Scientist: Which surface does this minibinder cover on its target, the DUF2314 domain-containing protein from Agrilactobacillus?

Target: MAYTLLNRTTLEKADHPSELQLATIDDKMTMVKLGFKAADGSLERMWVKVEAINGDQYRGKLINIPDRIEGLSEGDELNFTKDNIIAINNPQITYECKCADA

Starting binder: GPRGRIIAEQPDPDYPNDSMLSEFRSDKGRRYFAIIDMNGDGTATVRIYRYEDMFNILEATPLQVFTVTYDLDAPYRIEIEVTGLQ

Structure prediction before any mutation:
């Protein structure tokens, strides 16, 4: 296999989405950031457009062009869990939440 | 054409191959979306889209694709000027 997905528990804790933030993920406008470890040990962090949600299982398509992961291309479909998600972007939701924190 | 400016943070040194998403406005007020791929070698590949293309990002054609250079030892942010926006 050309890569593995990192578990967010193996990363520094301060930057992980909360359970409330994870609950905002939809299959319409949400992109999520995942950590990829290539076979040579190289690390890349890239974004995935969420296409389907089934419980705590997610399916999405890569929106970045990998630099060091052979066999993985922009638009490729991948499966992941909430434990793999290190950031969330939904432009209709995230901006409003930042304002509410003030 | 209209101009815009993107402020991108340099990647965590532990993850030199990193990607960022940025929303910005041109000097005419139109909204855009950028995908910024940090290539780990002091270059970044930038793709610019109309904001509304986010709904179909994989089917959208970027308005611009270009490469910028940055100093790997510089401060933790990179300013990217975008010109010729529509």
């Amino acid at each position: 296999m050309a890569y593995t997905l990192l578990n967010r528990t193996t990363l520094e804790k301060a930057d992980h989405p909360s359970e409330l933030q994870l609950a905002t993920i939809d299959d319409k406008m949400t992109m999520v950031k995942l950590g990829f470890k290539a076979a040579d040990g190289s690390l890349e962090r890239m974004w995935v457009k969420v296409e389907a949600i089934n419980g705590d299982q997610y399916r999405g398509k890569l929106i970045n062009i990998p630099d060091r992961i052979e066999g993985l291309s922009e638009g490729d479909e991948l499966n992941f869990t909430k434990d793999n998600i290190i950031a969330i972007n939904n432009p209709q939701i995230t901006y409003e939440c930042k304002c509410a924190d003030a | 054409g209209p101009r815009g400016r993107i402020i991108a943070e340099q990647p965590d040194p532990d993850y030199p191959n990193d990607s960022m998403l940025s929303e910005f406005r041109s000097d005419k007020g139109r909204r855009y979306f950028a995908i910024i791929d940090m290539n780990g070698d002091g270059t970044a590949t930038v793709r610019i889209y109309r904001y509304e293309d986010m709904f179909n990002i994989l089917e959208a054609t970027p308005l611009q694709v270009f490469t910028v250079t940055y100093d790997l030892d510089a401060p933790y942010r990179i300013e990217i000027e975008v010109t010729g926006l529509q």

Colleague: It covers several strands and their neighbouring loops. The target offers a hydrophobic patch of Met31, Trp47 and Ile63, basic Lys33 and Arg45, and polar loop residues Asn64, Asp67 and Glu74. All structures and binding outcomes here are computed predictions, not measurements.

Scientist: Is binding better with lysine in place of the binder's Met20, serine in place of Leu21, arginine in place of Glu23 and valine in place of Ile57, or not?

Colleague: Not. It's predicted to be far worse. Binder Leu21 originally rests against target Met31, Trp47 and Asn89, and small, polar serine plausibly covers them poorly. The variant has no reliable placement, though, so blame is uncertain.

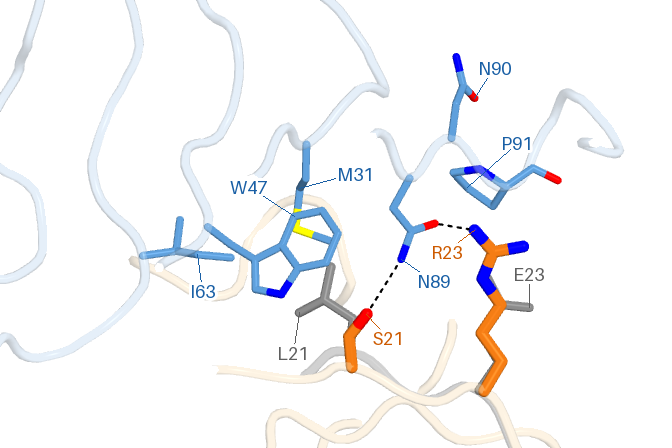
Serine in place of Leu21 and arginine in place of Glu23 near target Trp47 and Pro91, with old side chains gray, new ones orange and target residues blue. Each close-up shows one of several predicted models, with close polar atoms joined by dashes; a bond that most other predictions lack is treated as absent in the text.

Scientist: I'm worried that glutamate in place of both Asp12 and Asp18, aspartate in place of Asn39 and tryptophan in place of Phe55 might wreck binding. Should I be?

Colleague: Yes, binding is predicted to worsen. Binder Glu18 keeps the salt bridges to target Lys33 and Arg45, Trp55 adds contacts with target Lys28 and Lys49, and positions 12 and 39 lose only glancing touches. The contacts don't explain the decline.

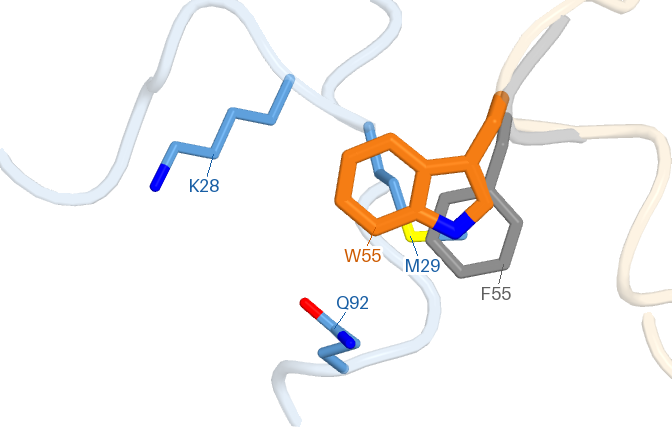
Tryptophan in place of Phe55, beside target Lys28 and Met29.

Scientist: True or false: isoleucine in place of Tyr15 with glutamate in place of Leu21 would outperform the running best.

Colleague: False, it's predicted to underperform badly, with no dependable bound arrangement. Binder Tyr15 normally lies against target Leu43 and Arg45. Losing that ring could hurt, as could forcing a charge onto the hydrophobic patch.

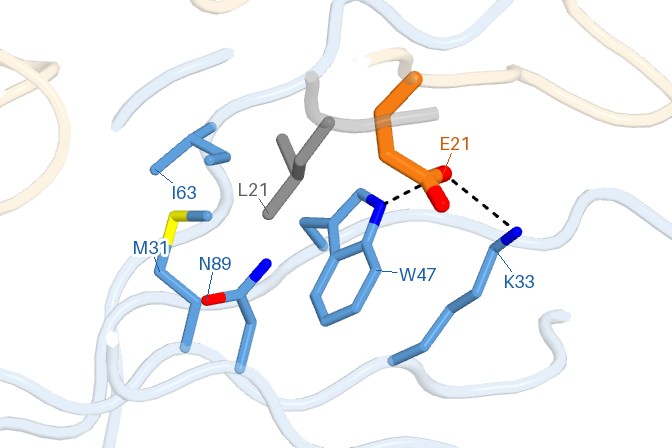
Glutamate in place of Leu21, near target Met31, Trp47 and Asn89.

Scientist: Quick question: does glutamate in place of Asp18, with valine in place of Phe55, improve binding?

Colleague: No, predicted binding is worse. Binder Val55 still meets target Met29, but Glu18 loses the salt bridge to target Arg45, and binder Asn17 and Ser19 each lose a backbone hydrogen bond. The longer acid may unsettle this loop.

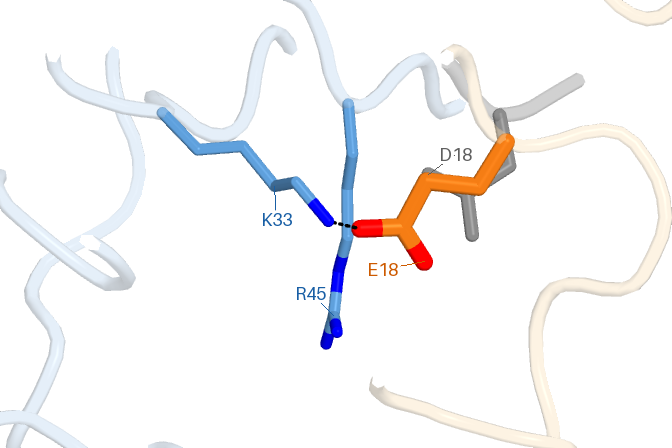
Glutamate in place of Asp18, with target Lys33 and Arg45.

Scientist: What happens when the binder carries asparagine in place of Glu23 and lysine in place of Asn39?

Colleague: Predicted binding improves, making this the running best. Binder Lys39 hydrogen-bonds to the backbone of target Ile65 and lies against target Asp67, where a positive charge should be welcome. Binder Asn23 only grazes target Asn89 and Pro91, though either swap could contribute.

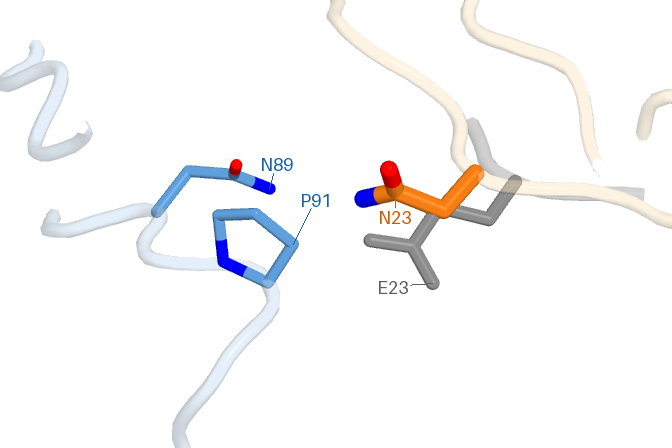
Asparagine in place of Glu23, beside target Asn89 and Pro91.

Scientist: Is binding better after adding alanine in place of Ser19 and proline in place of Phe55, or not?

Colleague: Better, yes, in the prediction, and both carry forward. Binder Ala19 keeps its backbone hydrogen bonds to target Arg45 and Trp47 and gains contact with target Met46. Binder Pro55 gives up target Lys28 but retains Met29, and may stiffen its loop.

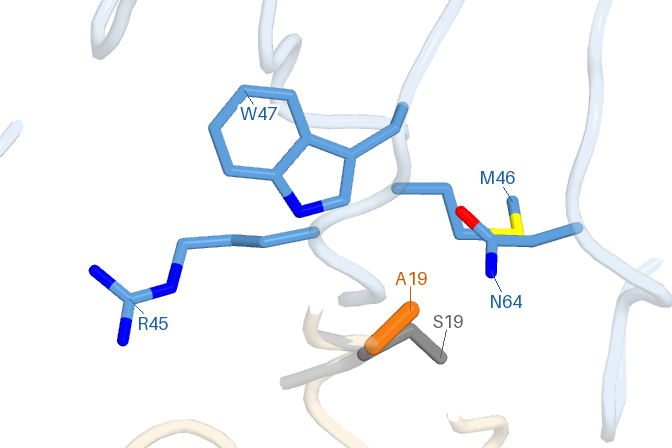
Alanine in place of Ser19, with target Arg45, Met46 and Trp47.

Scientist: Should I worry about phenylalanine in place of Ile35, tyrosine in place of both Ile36 and Pro55, and asparagine in place of Lys39?

Colleague: Yes, binding is expected to weaken. Binder Tyr55 only skims target Met29, where proline sits snugly. Binder Phe35 reaches target Met31, but binder Phe33 loses it, so the added bulk may merely trade contacts.

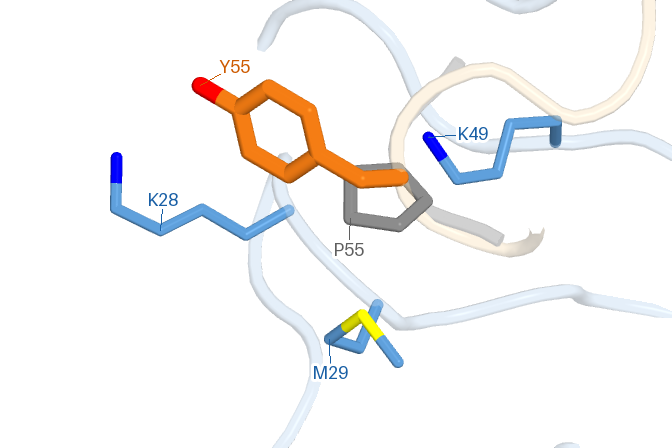
Tyrosine in place of Pro55, near target Lys28, Met29 and Lys49.

Scientist: True or false: valine in place of Ala19, tyrosine in place of Lys39, phenylalanine in place of Met54 and isoleucine in place of Leu58 would beat the running best.

Colleague: False, it's predicted to fall far short. Binder Val19 loses the backbone hydrogen bond to target Trp47, Phe54 loses target Met29, and Ile58 loses target Lys61 and Glu74. Shape seems to matter here, beyond simply being hydrophobic.

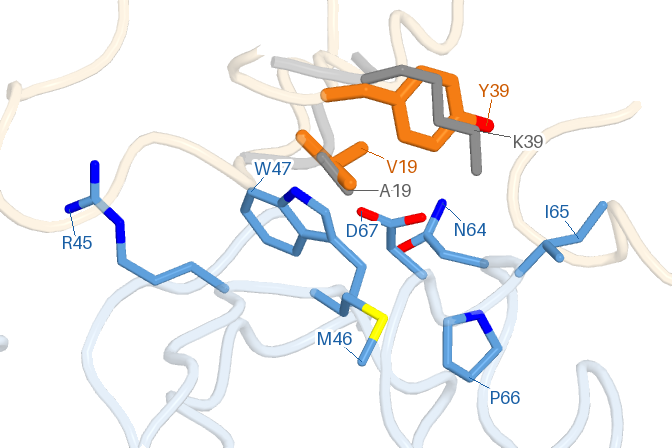
Valine in place of Ala19 and tyrosine in place of Lys39, with target Trp47 and Asp67.

Scientist: Does it bind better with tyrosine in place of Phe33, glutamine in place of Ile35, glutamate in place of Asp37 and glycine in place of Leu58?

Colleague: No, modelled binding is much worse. Binder Leu58 spans target Lys61, Ile63, Glu74 and Gly75, whereas glycine just brushes Lys61. That lost cover may outweigh binder Gln35's new hydrogen bond to target Asn64.

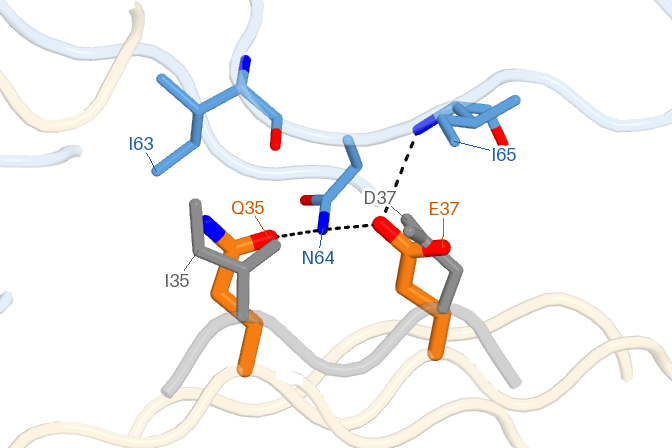
Glutamate in place of Asp37 and glutamine in place of Ile35, along target Ile63, Asn64 and Ile65.

Scientist: What happens with phenylalanine in place of Tyr15 and proline in place of Asp18?

Colleague: Binding is expected to deteriorate. Binder Pro18 has no charge to pair with target Lys33 and Arg45, and Phe15 keeps target Arg45 but loses Leu11 and Leu43. Either loss could be responsible.

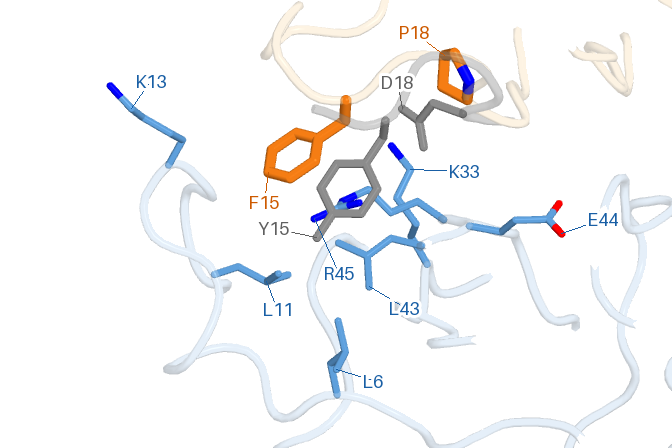
Phenylalanine in place of Tyr15 and proline in place of Asp18, near target Lys33, Leu43 and Arg45.

Scientist: Is binding better with methionine in place of Asp12, glutamate in place of Asp18, valine in place of Leu21 and phenylalanine in place of Arg47, or not?

Colleague: Not. The prediction is far worse. Binder Arg47 pairs with target Glu74 and hydrogen-bonds to the backbone of target Ile63, and phenylalanine can do neither. The shorter binder Val21 also misses target Met31, so polar and hydrophobic losses probably add up.

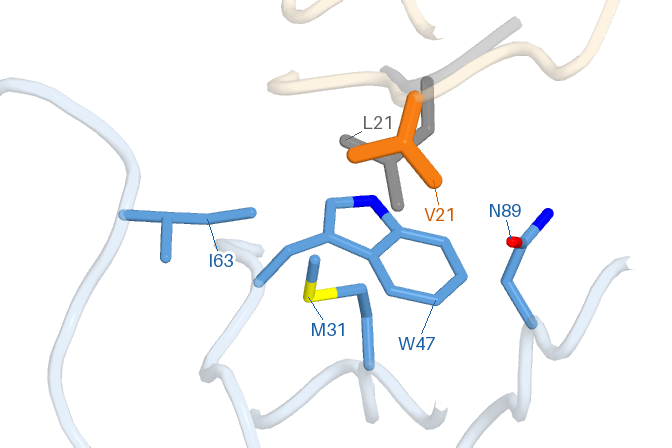
Valine in place of Leu21, with target Met31, Trp47 and Asn89.

Scientist: I'm worried about threonine in place of Tyr15 and histidine in place of Ile35. Should I be?

Colleague: Yes, predicted binding drops sharply. Binder Thr15 loses target Leu11 and Arg45. Binder His35 hydrogen-bonds to target Asn64 and the Ile63 backbone, but binder Arg47 loses its own bond to that backbone, suggesting they compete.

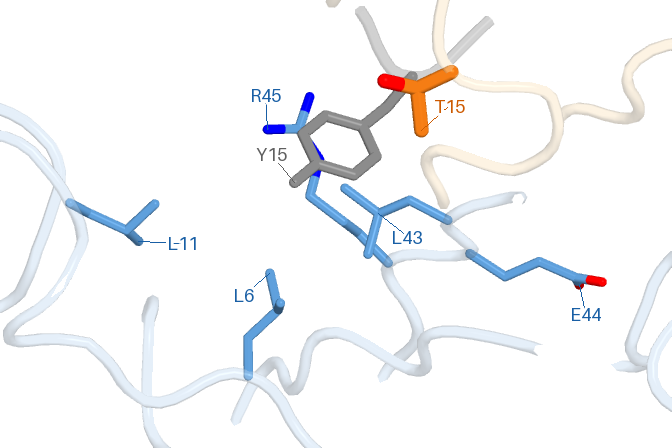
Threonine in place of Tyr15, near target Leu11, Leu43 and Arg45.

Scientist: True or false: arginine in place of Tyr15 with phenylalanine in place of Asn23 would outperform the running best.

Colleague: False, it's predicted to underperform. Binder Arg15 gains a salt bridge to target Asp15, but leaves target Leu11 and Leu43 and sits near the like charge of target Arg45. Binder Phe23 loses the hydrogen bond to target Asn89. This variant can't separate those effects.

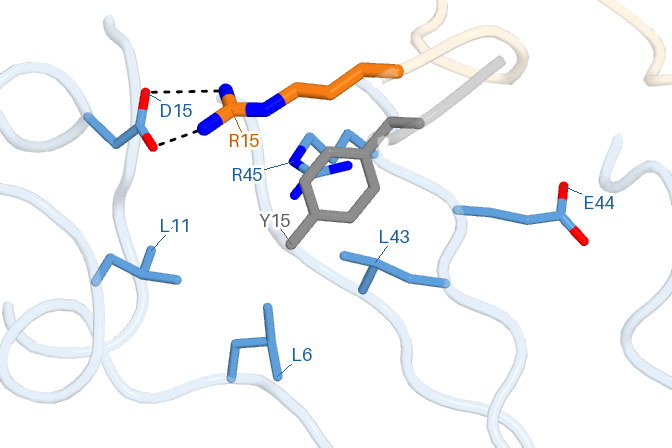
Arginine in place of Tyr15, with target Asp15 and Arg45.

Scientist: Quick question: does glutamine in place of both Asp18 and Tyr51 help?

Colleague: No, computed binding goes down. Neutral binder Gln18 forfeits the salt bridges to target Lys33 and Arg45, which suggests the charge matters. However, binder Gln51 also loses target Met29 and a hydrogen bond to target Gln92.

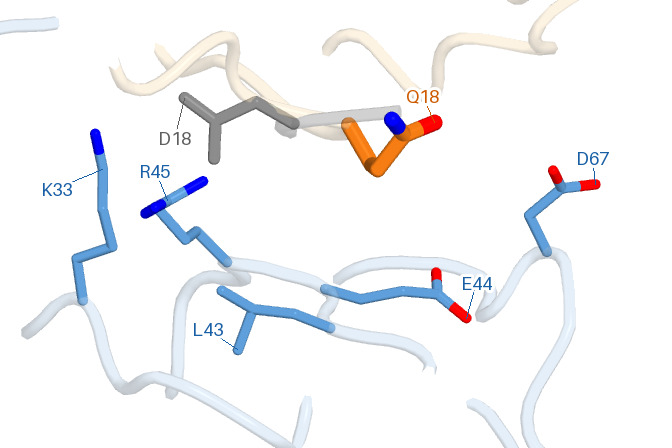
Glutamine in place of Asp18, near target Lys33, Glu44 and Arg45.

Scientist: What happens with arginine in place of Tyr15, phenylalanine in place of both Met20 and Ile36, and serine in place of Gly40?

Colleague: Binding is expected to improve, and this becomes the running best. Binder Ser40 gains hydrogen bonds to target Asp67, Phe36 makes a backbone hydrogen bond to target Asn64, and Phe20 hardly meets target Trp47. Binder Arg15 makes the same contacts as in the earlier losing variant, so its companion swaps probably make the difference.

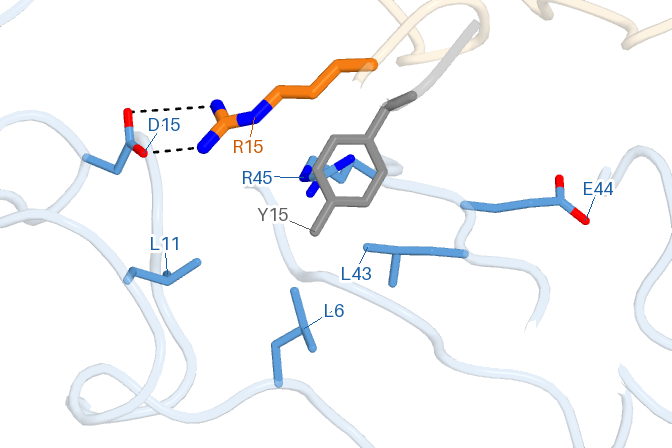
Arginine in place of Tyr15, among target Asp15, Leu43 and Arg45.

Scientist: Is binding better with glutamate in place of Asp18 and proline in place of Leu21, or not?

Colleague: Not. It's modelled as far worse. Binder Glu18 loses the salt bridge to target Arg45, while Pro21 keeps leucine's partners. Contacts hardly explain so large a drop, but proline lacks a backbone amide hydrogen and may strain its strand.

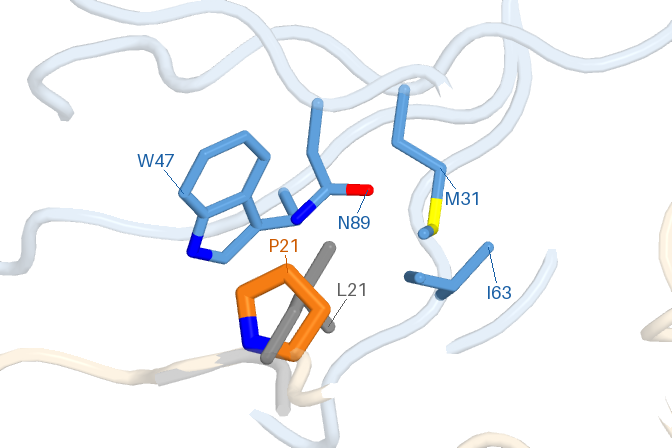
Proline in place of Leu21, beside target Met31, Trp47 and Asn89.

Scientist: Should I worry about glycine in place of Ser40 and lysine in place of Arg47?

Colleague: Yes, binding is predicted to worsen. Binder Gly40 gives up the hydrogen bonds to target Asp67. Binder Lys47 still pairs with target Glu74 but loses target Ile63 and Ile65, so charge alone may not replace arginine's broad, hydrogen-bonding tip.

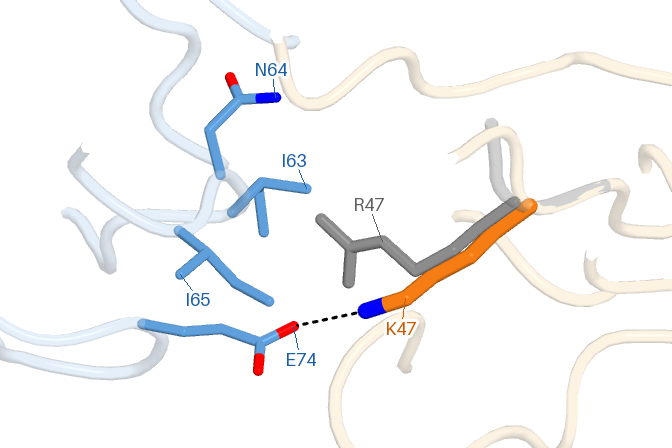
Lysine in place of Arg47, with target Ile63, Ile65 and Glu74.

Scientist: True or false: valine in place of Asp37 with serine in place of Arg47 would beat the running best.

Colleague: False, predicted binding is far weaker. Binder Val37 cannot make aspartate's hydrogen bonds to target Asn64 and the Ile65 backbone, and binder Ser47 makes no lasting contact. Together they probably loosen the hold on this target loop.

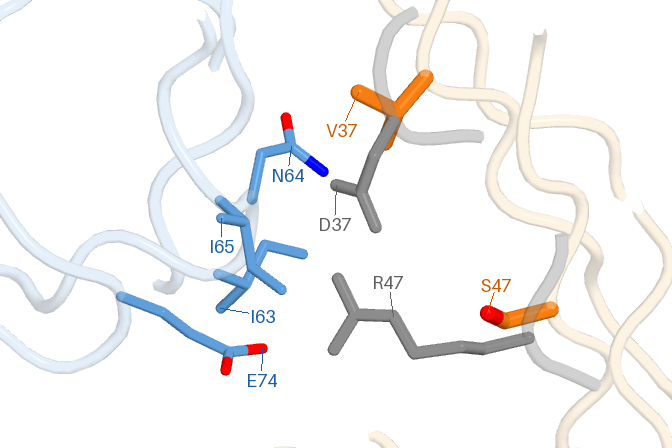
Valine in place of Asp37 and serine in place of Arg47, near target Asn64, Ile65 and Glu74.

Scientist: Which design is best overall?

Colleague: The binder carrying Arg15, Ala19, Phe20, Asn23, Phe36, Lys39, Ser40 and Pro55. It is predicted to bind far better than the start, with a confidently modelled interface.

Its sequence: GPRGRIIAEQPDPDRPNDAFLSNFRSDKGRRYFAIFDMKSDGTATVRIYRYEDMPNILEATPLQVFTVTYDLDAPYRIEIEVTGLQ

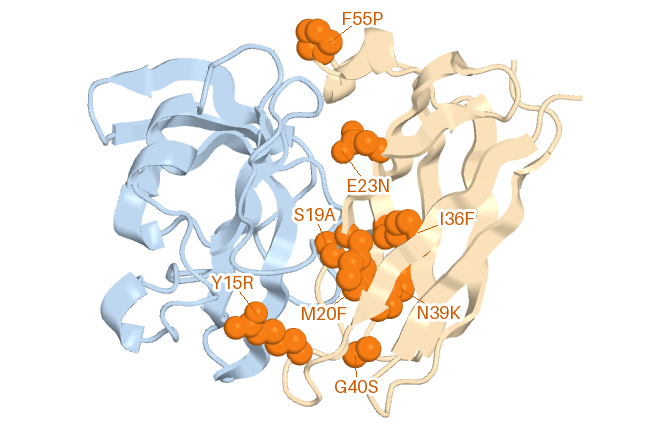
The final complex, with the target pale blue, the binder pale orange and side chains that differ from the start as orange spheres.

Scientist: So what does this target want from a binder?

Colleague: The swaps come in groups, so individual roles are inferred. The predictions favor well-fitted hydrophobic cover: binder Leu21 on target Met31 and Trp47, Met54 on target Met29 and Met31, and Leu58 on target Lys61 and Ile63. They favor a short acid at binder position 18 for target Lys33 and Arg45, next to a small residue at 19 that allows backbone pairing.

Along the target's polar loops, they favor binder Asp37 for target Asn64 and Ile65, binder Arg47 for target Ile63 and Glu74, and binder Lys39 and Ser40 for target Asp67. Binder Asn23 suits target Asn89, and position 15 accommodates tyrosine or arginine. The predictions argue against polar, shorter or proline replacements for binder Leu21, against lengthening or neutralizing Asp18, and against giving up Arg47 or Leu58.